Designing a minibinder against dTDP-6-deoxy-3,4-keto-hexulose

The target is the protein annotated as dTDP-6-deoxy-3,4-keto-hexulose, from Candidatus Planktophila lacus.

Target sequence: MNDVLLQDLDVISDDRGQLTVIEIQKTFKILLSRVFFIQTDGLTTRGGHAHRLCNQIFICNSGSVNVLCSDSKEITNYYLQDSTFALFVPKGIWVELEFQSPALITVLCDQPYMEAEYIRDVESFNLEKSI

Starting binder: DDDDDDDDEDTILFLMAELIALVAEYIEALNNGDDEAKEKIEKLIDELIKSFAKQGISVSLVINRDKDDGELEFQLSFEESKN

Co-folded model of the target and the binder:
Amino acid sequence: MNDVLLQDLDVISDDRGQLTVIEIQKTFKILLSRVFFIQTDGLTTRGGHAHRLCNQIFICNSGSVNVLCSDSKEITNYYLQDSTFALFVPKGIWVELEFQSPALITVLCDQPYMEAEYIRDVESFNLEKSI
Amino acid sequence: DDDDDDDDEDTILFLMAELIALVAEYIEALNNGDDEAKEKIEKLIDELIKSFAKQGISVSLVINRDKDDGELEFQLSFEESKN
């Protein structure tokens, strides 16, 4: 079962994402602890992990990204571009980010960095979900 | 009027949103080689971090190179300060 939520953002006047972040924090009632900014020059892949504790929200500030999500039983792809959507990815979901062109991504996180809560091996992730 | 904003949840949310937007603009200035914008944004980020400190929130900005693909990763961390 996939608990990933795709939220349409009503950001009319702000292409810098400021109103988008305010809307996201209020909509998801997320207490931010950490924010990542991912900038890529082109064709590449990022992510390749799941979190045991951290919930995340992905915003594509510029360009586009394909977000692959797995709960170990099904795979769903979400396409984000130009700050039109926010993707809520709860803990326990495997994420890979696939880029075809230059992009800037903002990732809002509700947990501090803790390596112990990462699952960085997909086989380990699939095994944990099967138990 | 000293009617302070103790329901300042919205104020903190606004400060976070503003800082997040500034860091995104900073990254764009770096990508474009716009040194003037870069310097202006650095000063604004410093001012905003001071505003967070006034609200009892410690903010750090760290820049790392991702080991897997070698691209830059910027990280903001927010921590409540309790005296």
């Amino acid at each position: 079962m996939n608990d990933v939520l795709l939220q349409d953002l009503d950001v009319i006047s702000d292409d810098r994402g400021q109103l988008t972040v305010i809307e996201i924090q209020k909509t998801f009632k997320i207490l931010l602890s950490r924010v990542f900014f991912i900038q890529t020059d082109g064709l590449t892949t990022r992510g390749g992990h799941a979190h045991r504790l951290c919930n995340q929200i992905f915003i594509c500030n510029s360009g586009s990204v394909n977000v692959l999500c797995s709960d170990s039983k099904e795979i769903t792809n979400y396409y984000l571009q130009d700050s039109t959507f926010a993707l809520f990815v709860p803990k326990g979901i495997w994420v890979e980010l696939e880029f075809q062109s230059p992009a800037l991504i903002t990732v809002l996180c509700d947990q501090p960095y803790m390596e112990a809560e990462y699952i960085r091996d997909v086989e380990s992730f699939n095994l944990e979900k099967s138990i | 009027d000293d009617d302070d904003d103790d329901d300042d949840e919205d104020t903190i949310l606004f400060l976070m949103a503003e800082l997040i937007a500034l860091v995104a603009e900073y990254i764009e200035a770096l990508n474009n080689g716009d040194d003037e914008a870069k310097e202006k944004i650095e000063k604004l980020i410093d001012e905003l971090i001071k505003s967070f400190a006034k609200q009892g929130i410690s903010v750090s900005l760290v820049i790392n190179r991702d080991k897997d693909d070698g691209e830059l990763e910027f990280q903001l961390s927010f921590e409540e300060s309790k005296n």

None of these binders has been made or assayed, so every structure and binding effect here is a prediction.

1. Changing the binder's Ile20 to Phe and Glu73 to Tyr gives a mutant predicted to bind far worse than the start. Ile20, on the first helix, sits against target Val21, Val35 and Phe37, while Glu73, on the second strand, only grazes the target. The mutant has no reliable placement, so its contacts cannot be read. A ring may be too bulky at position 20, but Tyr73 could share the blame. The start remains the current lead.

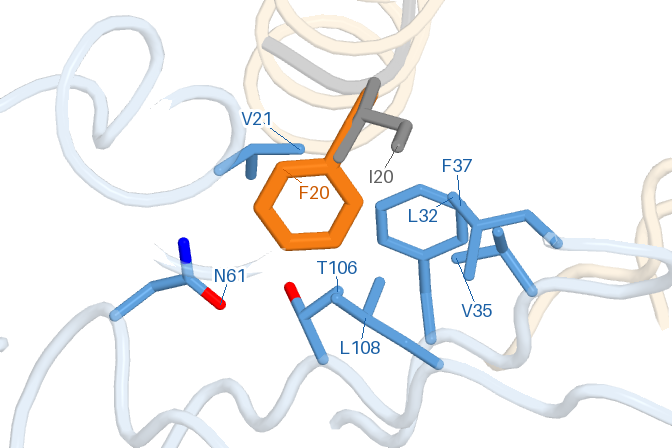
Ile20 to Phe, overlaid on the earlier pose, with the old side chain gray, the new one orange and target residues including Val21, Val35 and Phe37 blue. In every panel, a dashed line is a polar contact in that particular model; the discussion ignores those that don't recur across predictions.

2. With Glu18 to Asp in the helix and Asp69 to Glu in a loop, the binder is predicted to bind worse. Position 18 goes from brushing target Gln18 to hydrogen bonding with it, but position 69 loses its salt bridge to target Arg46. Both changes preserve charge, which suggests that side-chain reach matters. Neither is kept.

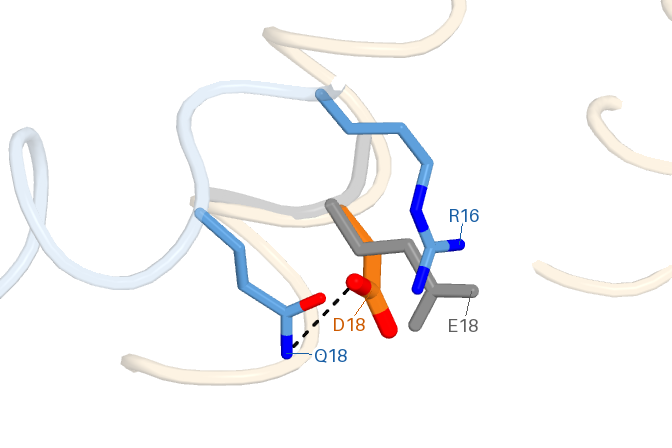
Glu18 to Asp, beside target Arg16 and Gln18.

3. Leu13 to Glu plus Glu73 to Asp leaves predicted binding about the same. In the helix, Glu13 gives up most of leucine's packing against target Gln25 and Lys26, while Asp73 gains a salt bridge to target Arg46. The effects may cancel, or both may be small. The current lead is unchanged.

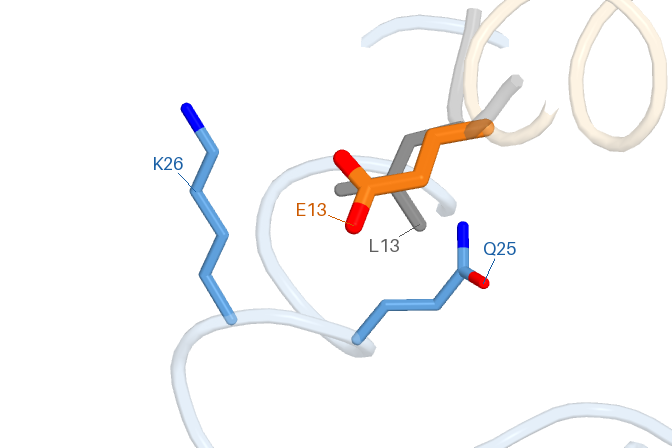
Leu13 to Glu, with target Gln25 and Lys26.

4. The mutant carrying Leu13 to Ala and Ile27 to Leu is predicted to bind far worse. The small Ala13 hardly reaches the target. Further along the helix, Leu27 still rests on target Phe37 and Leu104 but trades packing on Gln39 for a backbone hydrogen bond, and binder Glu71 stops packing against target Thr40. The combined loss of packing is a plausible cause, and both changes are dropped.

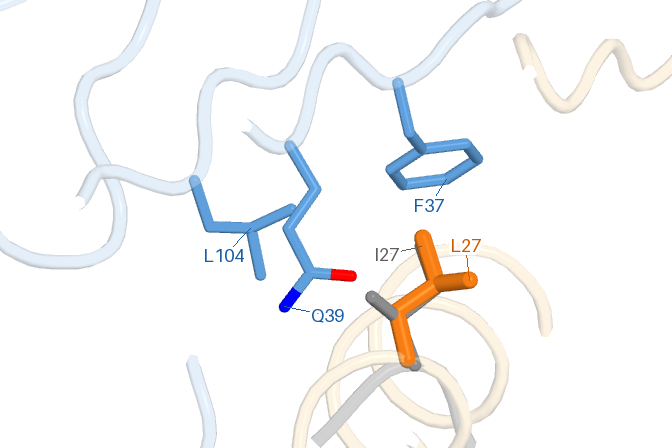
Ile27 to Leu, among target Phe37, Gln39 and Leu104.

5. Phe14 to Ile with Leu76 to Val makes predicted binding worse. Helix residue Phe14 lies against target Ile22, which Ile14 only skims. On the strand, Val76 keeps the backbone hydrogen bond to target Val35 but loses leucine's contact with Phe37. Both smaller side chains probably bury less nonpolar surface, and the start stays in place.

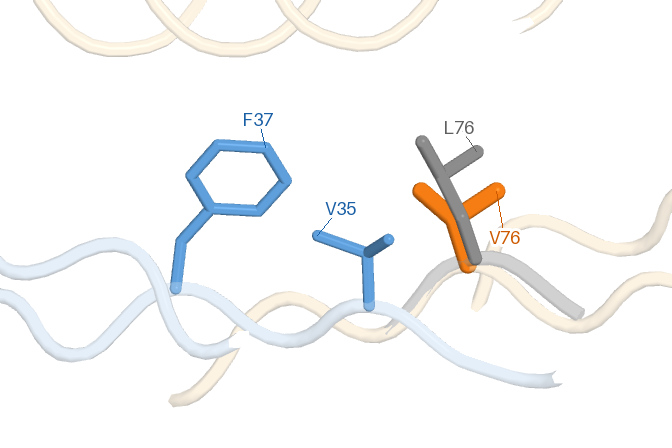
Leu76 to Val, next to target Val35 and Phe37.

6. Next come Ala24 to Val and Gln75 to Asp, and this mutant is predicted to bind better. Where alanine scarcely reaches from the helix, Val24 meets target Phe37 and Asn61. On the strand, Gln75 lies against target Arg34 and Phe36; Asp75 lets go of Phe36 but adds a salt bridge to Arg34. Binder Phe78 also gains packing on target Ser33, while binder Glu71 loses it on target Thr40. Filling a gap and pairing a charge could each help. This becomes the current lead.

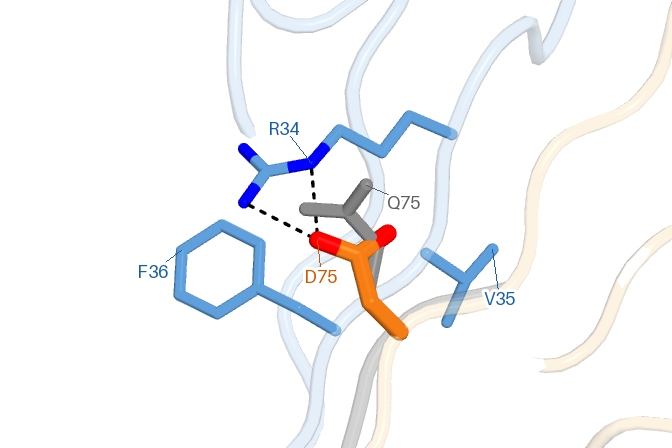
Gln75 to Asp, alongside target Arg34, Val35 and Phe36.

7. Against that new lead, a mutant with Leu13 to Lys and Leu76 to Val is predicted to bind worse. Lys13 contacts target Gln25, adding a backbone hydrogen bond, but no longer packs against the similarly charged Lys26. Val76 retains its backbone pairing and loses side-chain contact with target Val35 and Phe37. Gains elsewhere, including a salt bridge from binder Glu73 to target Arg46, apparently do not compensate, so the pair is discarded.

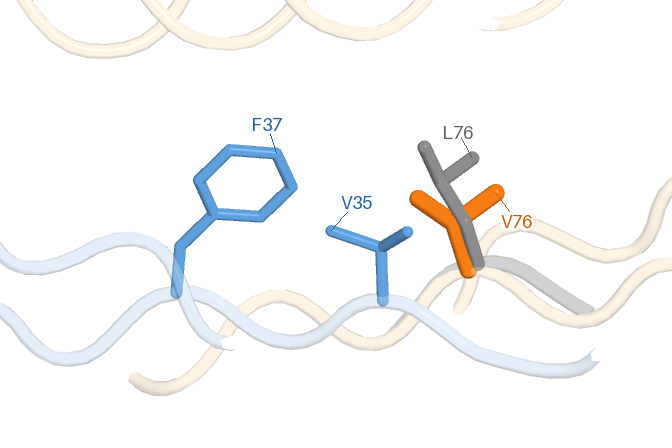
Leu76 to Val, with target Val35 and Phe37.

8. Predicted binding is far worse with Phe74 to Leu and Phe78 to Asn. In the current lead, these strand phenylalanines make both backbone hydrogen bonds and packing contacts with target Phe37 and Ser33, respectively. Neither replacement holds a steady contact, and the binder sits differently. The rings may help keep the strand in register, though their separate roles are unresolved. Both phenylalanines stay.

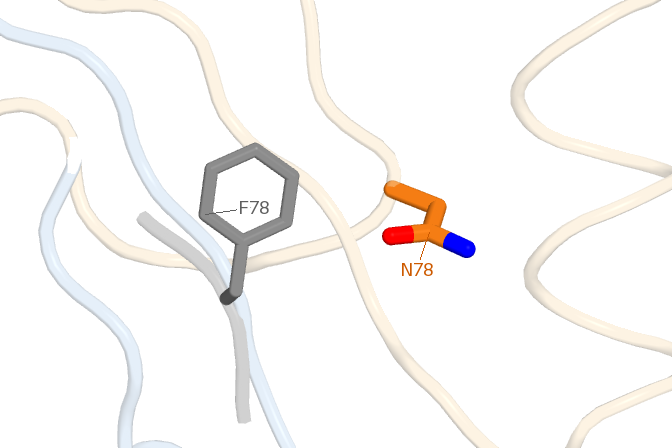
Phe78 to Asn, with the old binder overlaid on the new pose and no target residue near enough to draw.

9. Leu13 to Trp together with Phe74 to Trp is predicted to bind far worse. The original residues rest on target Gln25 and Lys26 and on target Phe37, respectively. Crowding by the larger rings is possible, but no dependable arrangement of the complex emerges to show it. The current lead stands.

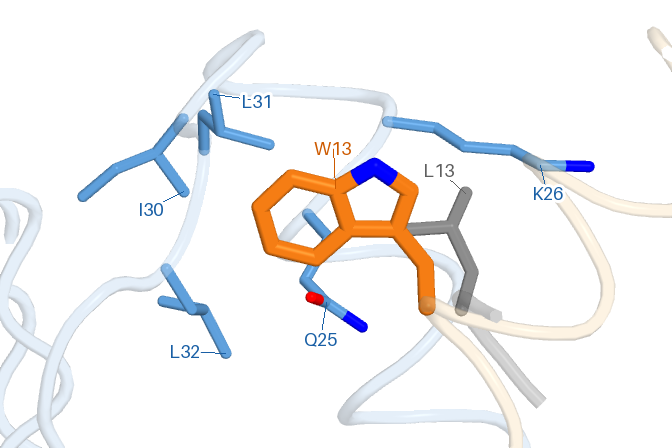
Leu13 to Trp, overlaid on the earlier pose near target Gln25, Lys26 and Leu32.

10. The helix changes Ala21 to Lys and Ile27 to Asn yield a binder predicted to bind far worse. Ala21 lightly touches target Arg16, and Ile27 covers target Phe37 and Leu104. The mutant cannot be placed with confidence, so the explanation is a guess: lysine brings positive charge near an arginine, and asparagine puts a polar group on a hydrophobic patch. Neither carries forward.

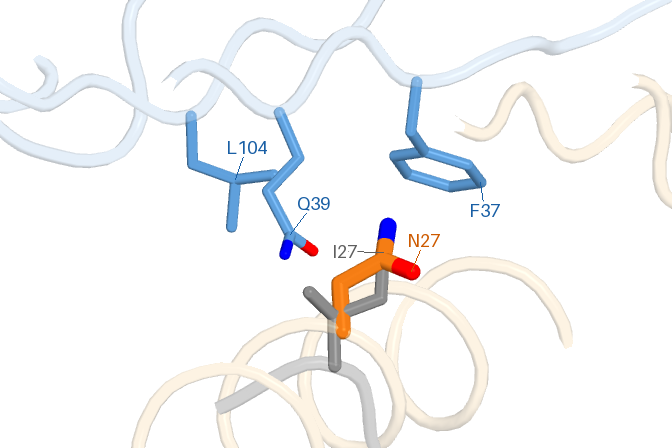
Ile27 to Asn, with target Phe37, Gln39 and Leu104.

11. After Asp10 to Glu and Leu76 to Phe, predicted binding is far worse. Position 10, early in the helix, loses its salt bridge to target Lys26. Phe76 keeps the backbone bond and contact with target Phe37, but not the packing on Val35. Despite some new packing elsewhere, binder Leu13 parts from target Lys26 and binder Glu25 loses its bridge to target Arg16. These scattered effects suggest an unfavorable shift across the interface, and the mutant is set aside.

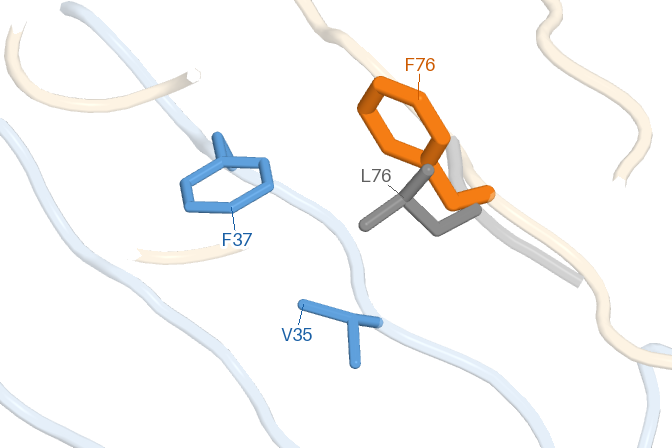
Leu76 to Phe, beside target Val35 and Phe37.

12. With Ala21 to Val and Asn31 to His, the binder is predicted to bind better. Its new Val21 nestles against target Arg16, Gly17 and Gln18, where alanine only brushes Arg16. His31 replaces a hydrogen bond to target Gln39 with packing, and binder Ile27 now meets Gln39 too. The helix seems to fit more closely, although neither change can be credited alone. Both join the current lead.

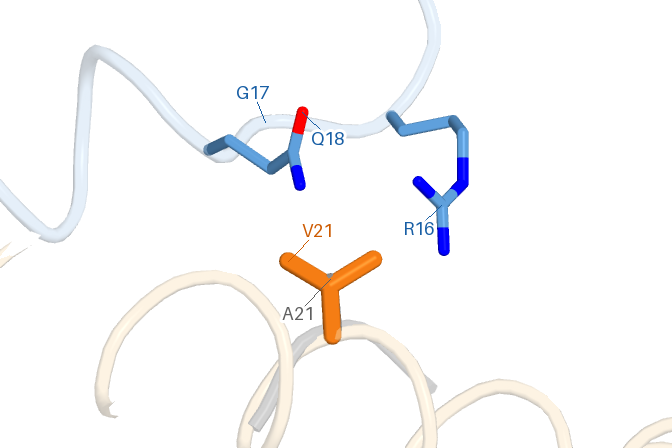
Ala21 to Val, with target Arg16, Gly17 and Gln18.

13. Ile20 to Leu combined with Glu71 to Asp is predicted to bind worse than this lead. Leu20 holds on to target Val35 but loses target Val21 and Phe37. On the strand, Asp71 keeps the salt bridge to target Arg46, packs against Gln39 and Thr40 and hydrogen bonds to Thr40, but sits near the target's negative Asp41. Lost packing or charge repulsion could be responsible. Neither change is retained.

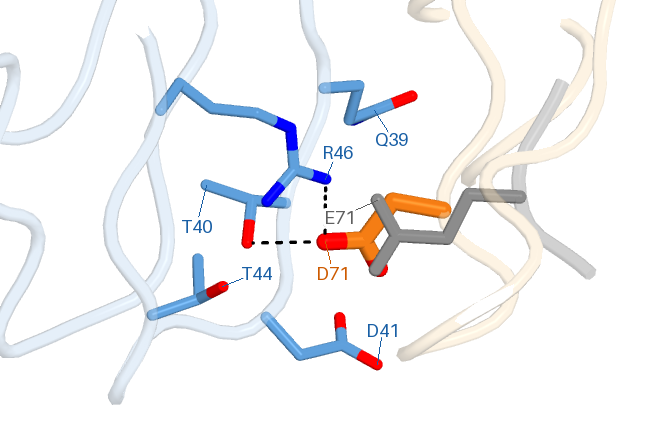
Glu71 to Asp, near target Gln39, Thr40, Asp41 and Arg46.

14. Pairing Leu13 to Glu with Ile20 to Leu gives worse predicted binding. Glu13 packs against target Gln25 but not Lys26, and Leu20 again keeps only target Val35. Binder Met16 gains contact with target Gln25, while binder Glu18 loses its bonds to target Arg16 and Gln18. Since Glu13 is tolerated in mutant 3, albeit in another setting, suspicion falls on leucine's different branching at position 20. The current lead holds.

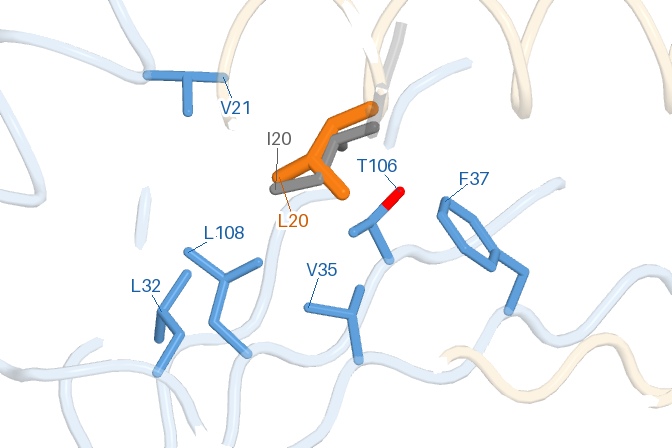
Ile20 to Leu, among target residues including Val21, Val35 and Phe37.

15. The mutant with Glu9 to Ala and Glu71 to Asp is predicted to bind about as well as the current lead. Helix position 9 has no lasting target contact either way. Asp71 keeps the bridge to target Arg46 and adds packing and a hydrogen bond with Thr40, to no evident benefit. This points further toward Leu20 as the problem in mutant 13. The changes are not adopted.

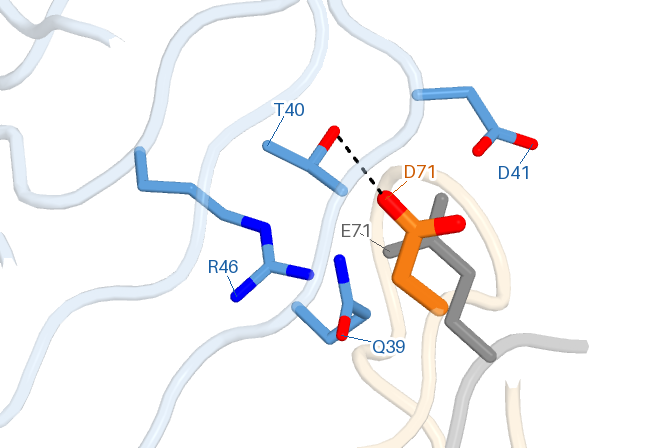
Glu71 to Asp, with target Gln39, Thr40, Asp41 and Arg46.

16. Asp10 to Leu with Leu76 to Val is predicted to bind worse. Asp10 has no steady contact in the current lead, and Leu10 merely grazes target Lys26. Val76 again loses packing on target Val35 and Phe37, although binder Phe14 gains contact with target Ile22. Every mutant containing Val76 falls behind, whatever its partner, which suggests that valine is too short here. Both changes are dropped.

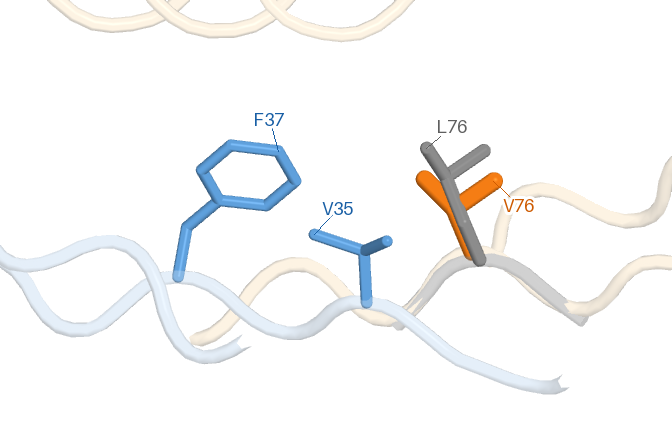
Leu76 to Val, shown by target Val35 and Phe37.

The best design overall is mutant 12, carrying Ala21 to Val, Ala24 to Val, Asn31 to His and Gln75 to Asp. It is predicted to bind better than the start, with a confidently modelled interface.

Final sequence: DDDDDDDDEDTILFLMAELIVLVVEYIEALHNGDDEAKEKIEKLIDELIKSFAKQGISVSLVINRDKDDGELEFDLSFEESKN

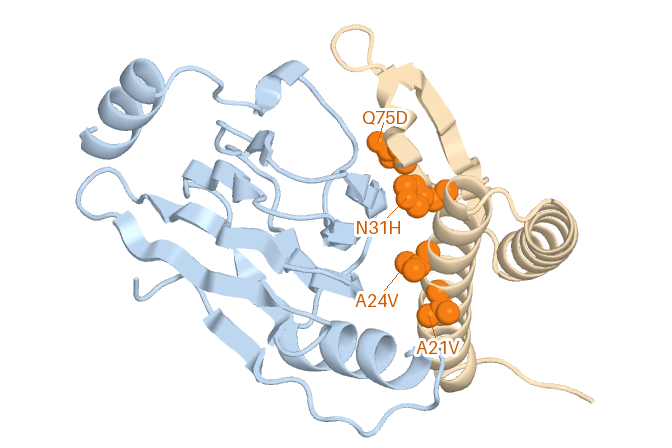
The final complex, with the target pale blue, the binder pale orange and side chains that differ from the start as orange spheres.

For this target, the predictions favor a helix and a strand that together cover the hydrophobic surface around target Val35 and Phe37. On the binder's helix, that means branched nonpolar side chains: isoleucine at 20 and 27, and valine at 23 and 24. Binder Val21 and His31 extend the packing to target Arg16 and Gln39. On the strand, binder Phe74, Leu76 and Phe78 pair their backbones with target Phe37, Val35 and Ser33 and pack against them too. Around the edge, acidic side chains meet the target's arginines: binder Glu18 and Glu25 at Arg16, Asp75 at Arg34, and Asp69 and Glu71 at Arg46, with Asp apparently tolerated at 71.

Because the changes come in pairs, what to avoid is an inference. The predictions disfavor binders with Leu or Phe at 20, Leu or Asn at 27, Val or Phe at 76, Lys at 21, or the replacements tried for Phe74 and Phe78. They favor modest growth where an alanine falls short of the target, and keeping the shape of side chains that already fit.